The target is a copper-binding protein from Pseudomonadaceae.

Target sequence: MSGMNMGDTTKEPAQVQAQTATASGTVKAVDPAKGTVTISHGAVPSLKWPAMTMAFAASQEQLESVEVGEKVTFEFKAEGMNASILNITKAE

Starting nanobody binder, numbered sequentially along the chain: QLQLQESGPGLVKPSETLSLTCTVSGGYVLIRNSVNGWIRQPPGKGLEWIGHIFYTGSTYYEPSLENRVTISVDTSKNQFSLKLSSVTAADTAVYYCARKDFEYSVEHRGQGTLVTVSS

Structure prediction before any mutation:
Amino acid sequence: MSGMNMGDTTKEPAQVQAQTATASGTVKAVDPAKGTVTISHGAVPSLKWPAMTMAFAASQEQLESVEVGEKVTFEFKAEGMNASILNITKAE
Amino acid sequence: QLQLQESGPGLVKPSETLSLTCTVSGGYVLIRNSVNGWIRQPPGKGLEWIGHIFYTGSTYYEPSLENRVTISVDTSKNQFSLKLSSVTAADTAVYYCARKDFEYSVEHRGQGTLVTVSS
């Protein structure tokens, strides 16, 4: 899984600190070609993130495990402006 | 078409403050589900993320730079800015302003501007 940095003209793993966090939200889109799931999620105070709609990088298995409209809880890794799913599960 | 353009001095003396502005055109500087931010590339090195500001005004900075960095927005001019204090030769780099739309995972980047820190 490739991290995408703002303004990146080449693939550069320049970020030195990754943080993990947990969030909940509703799946808004799944894009297997890009390898992303888009989630409208609540705030993530530990990262100072507001509630927002965001695309997260995910494995093909993770993308296949969710559907648009589904409520989920997920753990993710944030590296600068990039984020990827560590685990994602259906919520009630 | 959204475009970003950096402006500011290309030469900064050691210990002074590096100050750059990014002018946004073809769209608004503040858009829901997005961040505006700065990255840089020192000579012969890879890209380094500096920090970003969410559409809400909340900021997040690279921890090693946090005590020297301020990113801010001026909505009346449709601009956002970088201030990096107490610069040294290590801060010489090409600086890029950028916008990431998180909903669609779309990134826009300026052309970059070289800032040299030199006596």

All structures and outcomes here are computed predictions, with no experimental confirmation.

## Position 33

In the binder's CDR1 loop, Asn33 rests against target Thr53 and hydrogen-bonds to its backbone. What does swapping asparagine 33 to aspartate do?

Result: Predicted binding is improved, and this mutant becomes the parent sequence. Asp33 keeps both interactions and adds contact with target Met52, suggesting that the similarly sized acid fits more snugly.

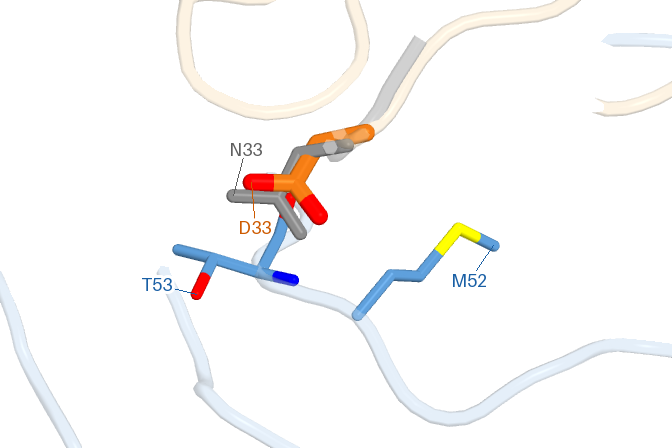
Asparagine 33 (gray) to aspartate (orange), with target Met52 and Thr53 in blue. The close-ups each come from a single predicted structure, whose polar contacts are dashed; some don't hold up in repeat predictions, and the text doesn't count them.

## Position 100

Binder Lys100, in CDR3, lies against target Met81 and hydrogen-bonds to its backbone and to Asn82. How does lysine 100 to isoleucine fare?

Result: Predicted binding is greatly reduced, so lysine stays. No reliable bound arrangement emerges, plausibly because isoleucine lacks lysine's reach and hydrogen-bonding amine.

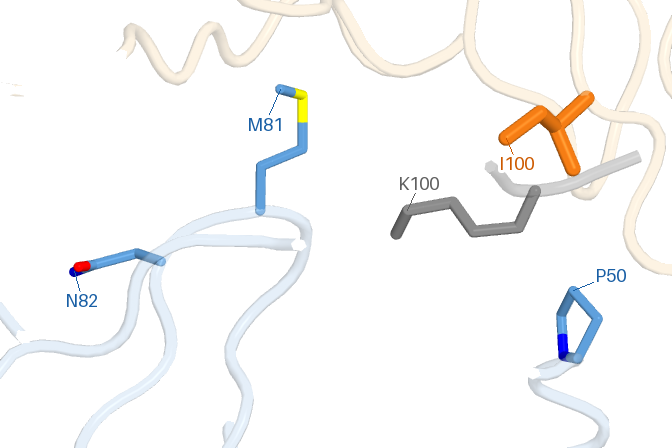
Lysine 100 to isoleucine, with target Pro50, Met81 and Asn82.

## Positions 60 and 105

Binder Tyr60 in CDR2 touches and hydrogen-bonds to target Gln19, while Ser105 in CDR3 grazes target Ala55. What comes of swapping tyrosine 60 to methionine and serine 105 to asparagine?

Result: The pair is expected to enhance affinity and joins the parent sequence. Met60 only brushes target Gln19, Leu47 and Trp49, and Asn105 skims target Thr36 and Ala55. These faint contacts neither explain the gain nor single out either swap.

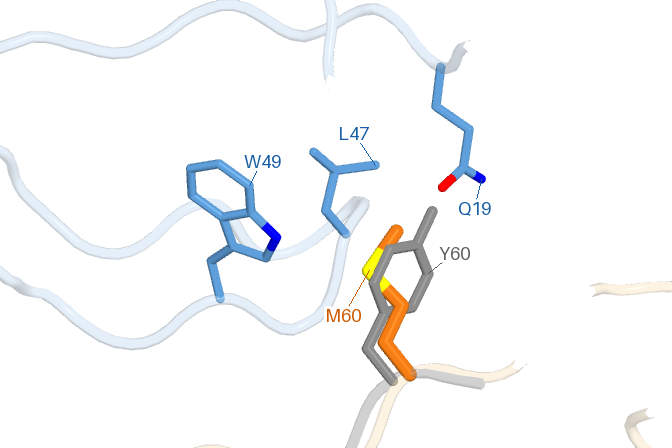
Tyrosine 60 to methionine, with target Gln19, Leu47 and Trp49.

## Position 106

Binder Val106, in CDR3, has no lasting contact with the target. Does valine 106 to lysine matter?

Result: Predicted binding is essentially unchanged, and valine stays. Lysine finds no regular partner either, which probably explains the tolerance.

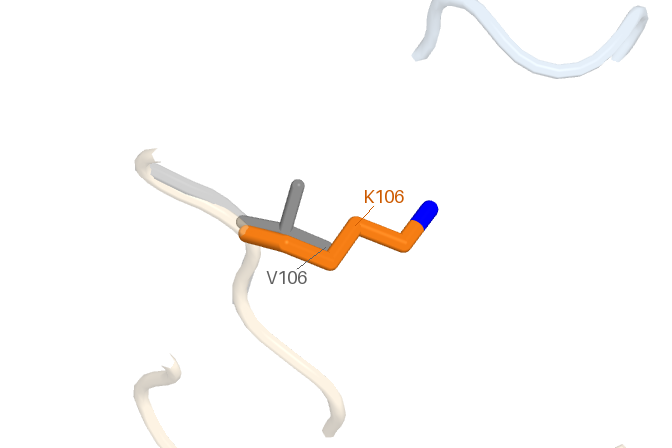
Valine 106 to lysine, with no target residue nearby.

## Position 33 again

Binder Asp33 contacts target Met52 and Thr53, hydrogen-bonding to the latter's backbone. What happens on lengthening aspartate 33 to glutamate?

Result: The swap is expected to reduce affinity and is dropped. Glu33 makes the same contacts, but binder Ala98 loses touch with target Met81. Since the charge is conserved, the extra length may be nudging the interface.

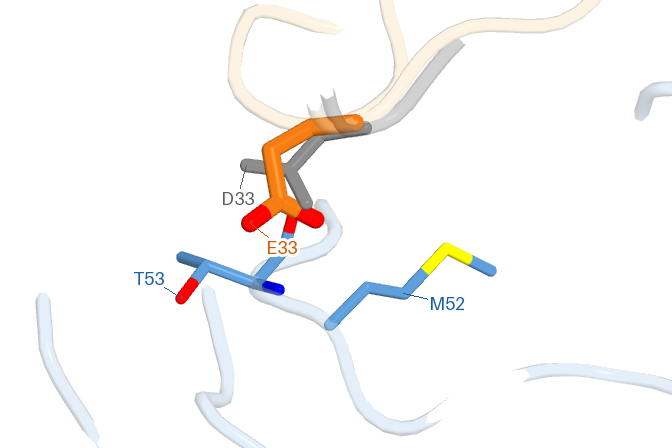
Aspartate 33 to glutamate, beside target Met52 and Thr53.

## Position 105

Binder Asn105 lightly touches target Thr36 and Ala55. What is the effect of asparagine 105 to phenylalanine?

Result: Predicted binding falls sharply, so asparagine remains. The ring presses more fully against both residues, so added contact does not explain the outcome. This site may suit a small polar group better than a bulky hydrophobic one.

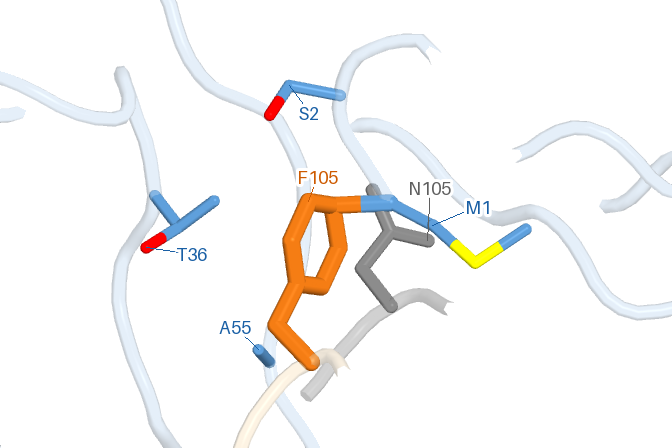
Asparagine 105 to phenylalanine, with target Met1, Ser2, Thr36 and Ala55.

## Position 100 again

Binder Lys100 hydrogen-bonds to target Asn82 and the Met81 backbone. How does shortening lysine 100 to serine turn out?

Result: Expected affinity is greatly reduced, and the mutant is discarded. The binder shifts, with Ser100 bonding to the backbone of target Gly3 and Met4, while framework contacts with target Ala14, Gln15 and Gly80 disappear. Serine is polar but probably too short to reach lysine's partners.

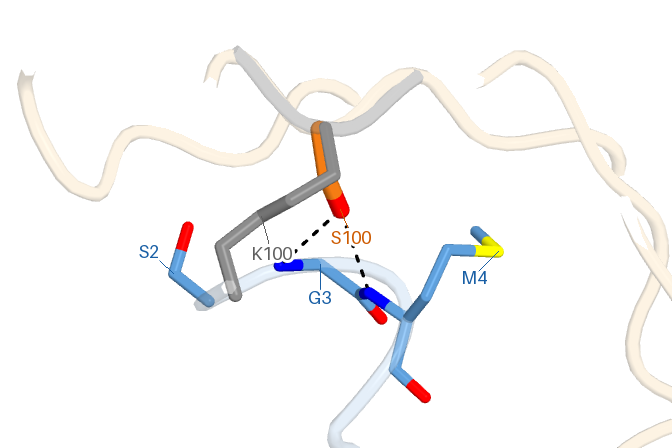
Lysine 100 to serine near target Ser2, Gly3 and Met4, with the old binder overlaid on the new pose.

## Positions 35 and 60

Binder Val35 in CDR1 sits against target Met81, and binder Met60 grazes target Gln19, Leu47 and Trp49. What follows from valine 35 to alanine with methionine 60 to tyrosine?

Result: Predicted binding improves, and both swaps carry forward. The restored Tyr60 hydrogen-bonds to target Gln19 and contacts target Leu47, Trp49, Gly80 and Met81. Ala35 scarcely reaches Met81, and binder Ile39 and Ala98 lose contacts. Alanine may leave room for the ring to settle, but the swaps' effects cannot be separated.

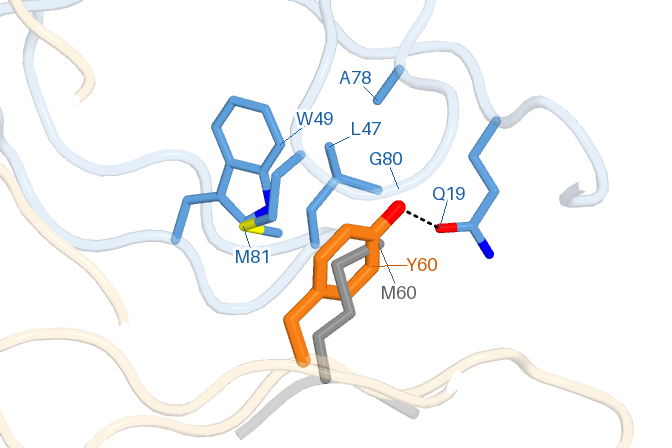
Methionine 60 to tyrosine, among target Gln19, Leu47, Trp49, Gly80 and Met81.

## Position 28

Binder Tyr28, in CDR1, makes no consistent target contact. What does tyrosine 28 to proline change?

Result: Predicted binding stays about level, and tyrosine is retained. Although binder Trp49 gains contact with target Met81, Pro28 remains off the interface, the likely reason it matters little.

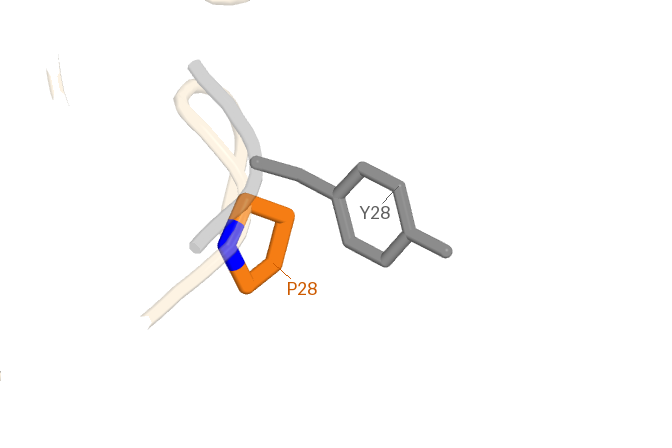
Tyrosine 28 to proline, with no target residue in range.

## Position 54

Binder Phe54, in CDR2, nestles against target Trp49, Pro50, Met52 and Met81. What does adding a hydroxyl, phenylalanine 54 to tyrosine, do?

Result: Expected affinity is about the same, so the parent sequence stands. Tyr54 hydrogen-bonds to target Trp49, but the binder shifts, gaining framework contacts while its Ser58 and Tyr60 lose hydrogen bonds. Gains and losses appear to cancel.

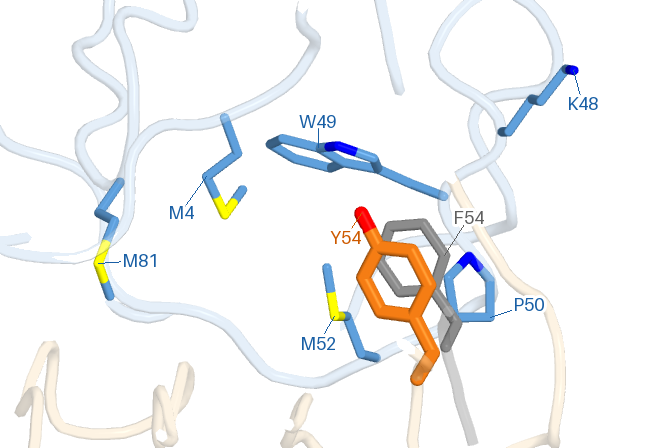
Phenylalanine 54 to tyrosine, with target Trp49, Pro50 and Met52.

## Position 105 again

Binder Asn105 now skims target Ala55 and Asn82. How does asparagine 105 to tyrosine compare?

Result: Predicted binding is reduced, and the swap is not kept. Like phenylalanine, tyrosine lies against target Thr36 and Ala55, again suggesting that aromatic bulk is poorly accommodated here.

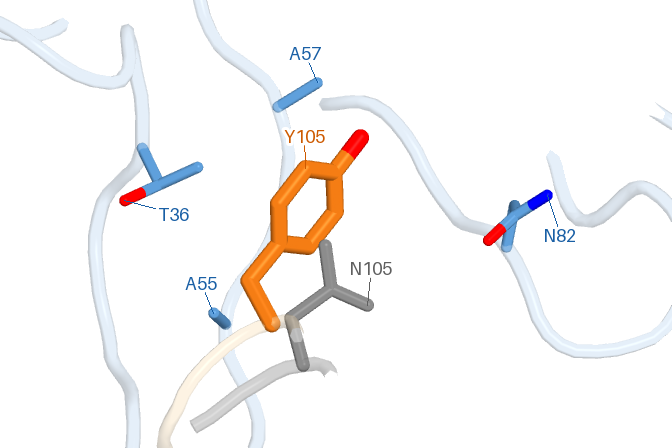
Asparagine 105 to tyrosine, with target Thr36, Ala55, Ala57 and Asn82.

## Positions 33 and 56

Binder Asp33 engages target Met52 and Thr53, and Thr56 in CDR2 touches target Pro50. What about aspartate 33 to threonine plus threonine 56 to arginine?

Result: This mutant is expected to reduce affinity greatly and is set aside. Neither new residue holds a target contact. Binder Tyr55 and Glu103 lose hydrogen bonds to the target backbone, although Tyr60 gains one. Either swap could be loosening the hold on target Pro50 through Thr53.

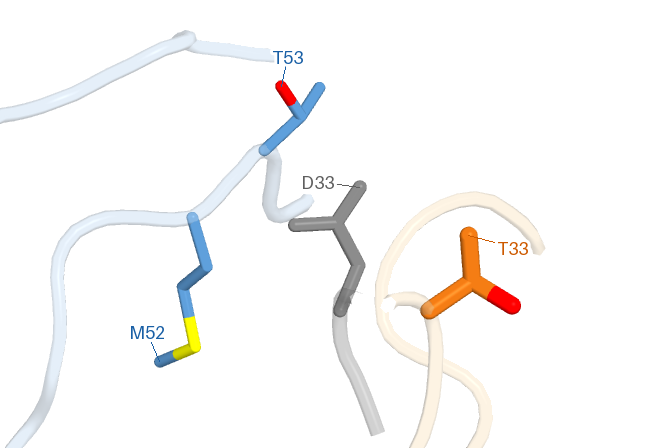
Aspartate 33 to threonine, with target Met52 and Thr53.

## Position 34

Binder Ser34, in CDR1, has no regular partner on the target. Does serine 34 to threonine matter?

Result: Predicted binding is improved, and Thr34 enters the parent sequence. It has no stable target contact either, so contacts offer no explanation. Its branched side chain might steady the loop.

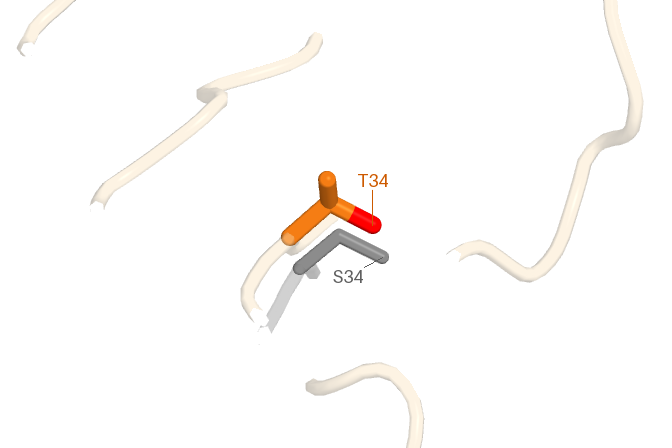
Serine 34 to threonine, with no target residue nearby.

## Positions 36 and 54

Binder Asn36 in CDR1 grazes target Met81, while binder Phe54 meets target Trp49, Pro50 and Met52. How do asparagine 36 to phenylalanine and phenylalanine 54 to methionine fare together?

Result: Predicted binding drops steeply, and neither is kept. Binder Met54 retains those partners, but Phe36 has none, and binder Ser58 and Glu62 lose hydrogen bonds to the target backbone. Either swap may disturb how the surrounding binder surface sits.

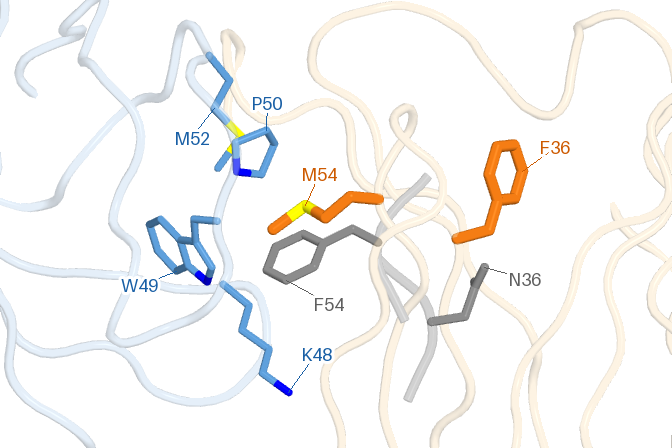
Phenylalanine 54 to methionine and asparagine 36 to phenylalanine, with target Lys48, Trp49, Pro50 and Met52.

## Positions 36 and 103

Binder Asn36 brushes target Met81, and Glu103 in CDR3 pairs backbone to backbone with target Thr53. What comes of asparagine 36 to valine with glutamate 103 to tyrosine?

Result: Expected affinity is reduced, leaving the parent sequence in place. Val36 has no lasting target contact, and Tyr103 touches target Thr38 and Thr53 without the backbone bond. That loss, with diminished packing by binder Tyr60, may outweigh contacts gained elsewhere.

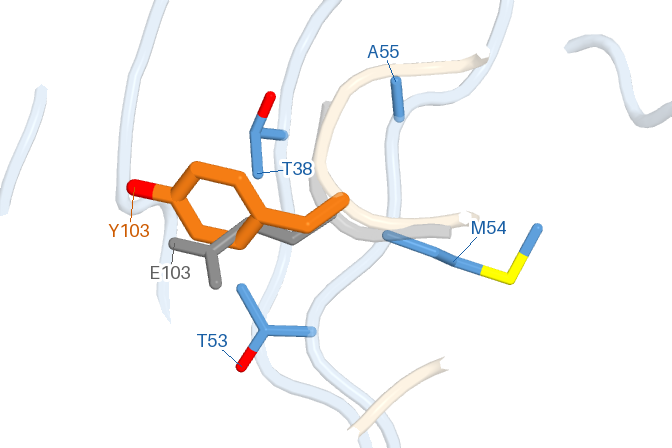
Glutamate 103 to tyrosine, with target Thr38, Thr53, Met54 and Ala55.

## Positions 33 and 107

Binder Asp33 contacts target Met52 and Thr53, while Glu107 in CDR3 just reaches target Lys11. What do aspartate 33 to serine and glutamate 107 to isoleucine do?

Result: Predicted binding is roughly unchanged, and the pair is not adopted. In a shifted pose, Ser33 keeps only the bond to the Thr53 backbone, while Ile107 touches target Asp8 and pairs with its backbone. One swap may offset the other.

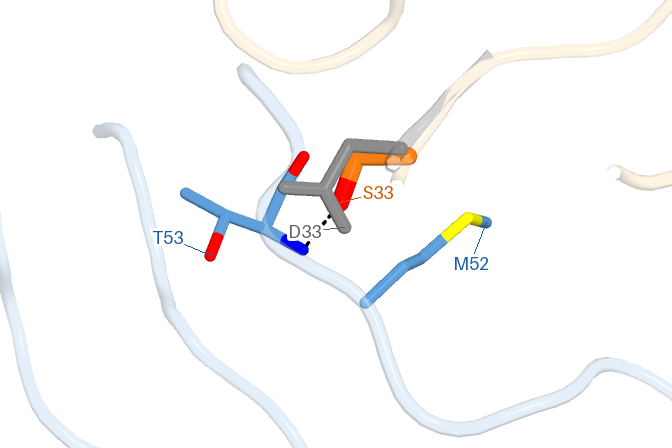
Aspartate 33 to serine, beside target Met52 and Thr53.

## Position 102

Binder Phe102, in CDR3, sits among target Met52, Met54 and Met81, its backbone hydrogen-bonded to that of target Ala55. What does phenylalanine 102 to serine do?

Result: Predicted binding is greatly reduced, so phenylalanine stays. Ser102 keeps only the target Met54 contact and the backbone bond, the binder moves, and its Lys100 loses the bond to target Asn82. A small polar group probably cannot fill the space between the methionines.

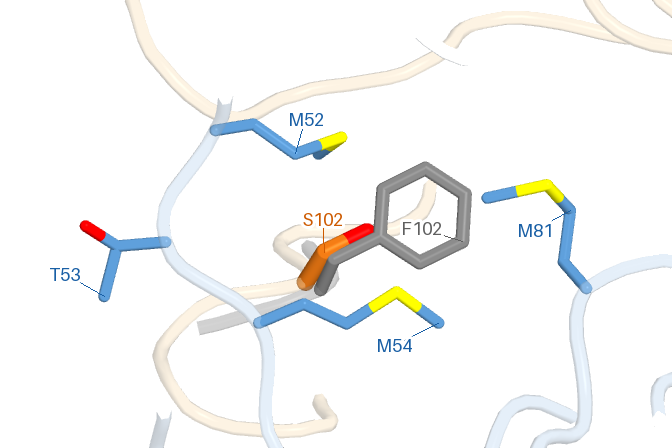
Phenylalanine 102 to serine, with target Met52, Thr53, Met54 and Met81.

## Positions 33 and 107 again

With binder Asp33 against target Met52 and Thr53, and binder Glu107 near target Lys11, what about aspartate 33 to glutamine and glutamate 107 to glutamine?

Result: The swaps are expected to reduce affinity and are dropped. Gln33 preserves aspartate's contacts and Gln107 grazes target Met81, but binder Tyr55, Ser58 and Glu62 lose hydrogen bonds. Extra length at 33 may contribute, as suspected for glutamate.

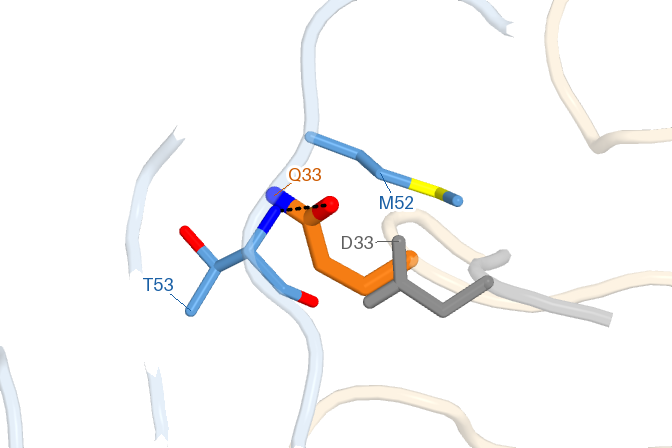
Aspartate 33 to glutamine, beside target Met52 and Thr53.

## Positions 33 and 105

Binder Asp33 engages target Met52 and Thr53, while binder Asn105 brushes target Thr36, Ala55 and Asn82. How does aspartate 33 to isoleucine with asparagine 105 to aspartate fare?

Result: Expected affinity falls sharply, and neither swap is kept. Ile33 touches Thr53 without hydrogen-bonding, and Asp105 skims Thr36 and Asn82. Binder Tyr55, Glu62 and Glu103 lose hydrogen bonds, though Tyr104 gains one. Lost polarity at 33 or the new charge at 105 could be responsible.

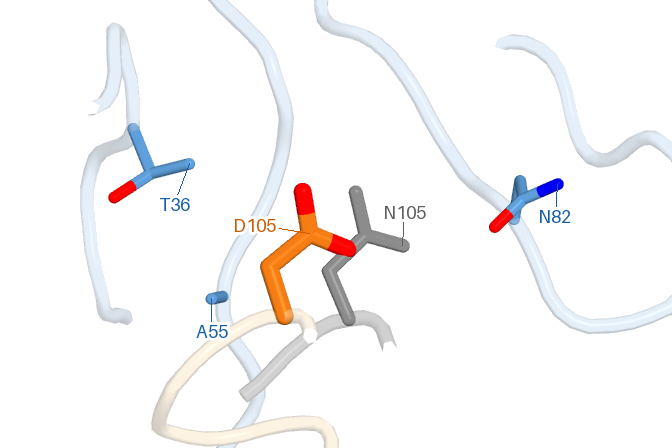
Asparagine 105 to aspartate, with target Thr36, Ala55 and Asn82.

## What this target wants

The best design carries Asp33, Thr34, Ala35 and Asn105, with Tyr60 restored. Its predicted binding is greatly improved over the start, and its interface is modelled with confidence.

Final sequence: QLQLQESGPGLVKPSETLSLTCTVSGGYVLIRDTANGWIRQPPGKGLEWIGHIFYTGSTYYEPSLENRVTISVDTSKNQFSLKLSSVTAADTAVYYCARKDFEYNVEHRGQGTLVTVSS

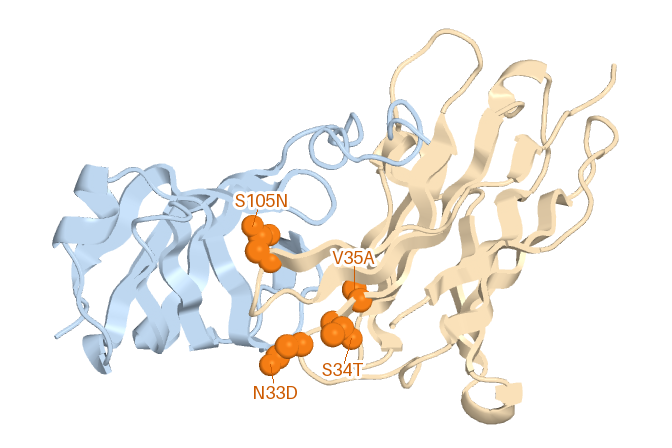
The final complex, with the target pale blue, the binder pale orange and the changed side chains as orange spheres.

The predictions favor binder aromatics on the target's hydrophobic patches: Phe102 among Met52, Met54 and Met81, phenylalanine or tyrosine at 54 beside Trp49 and Pro50, and Tyr60, alongside Ala35, against target Leu47 and Trp49. They also favor long, hydrogen-bonding Lys100 at target Met81 and Asn82, and short, polar Asp33 at the target Thr53 backbone. Binder Tyr55, Ser58, Glu62 and Glu103 add bonds to the target backbone that seem worth preserving.

The models disfavor isoleucine or serine at binder position 100, serine at 102, longer side chains at 33 and aromatics at 105. Branched residues at 33 also look risky, though they appear only in paired swaps. Positions 28 and 106, away from the target, tolerate the swaps tried.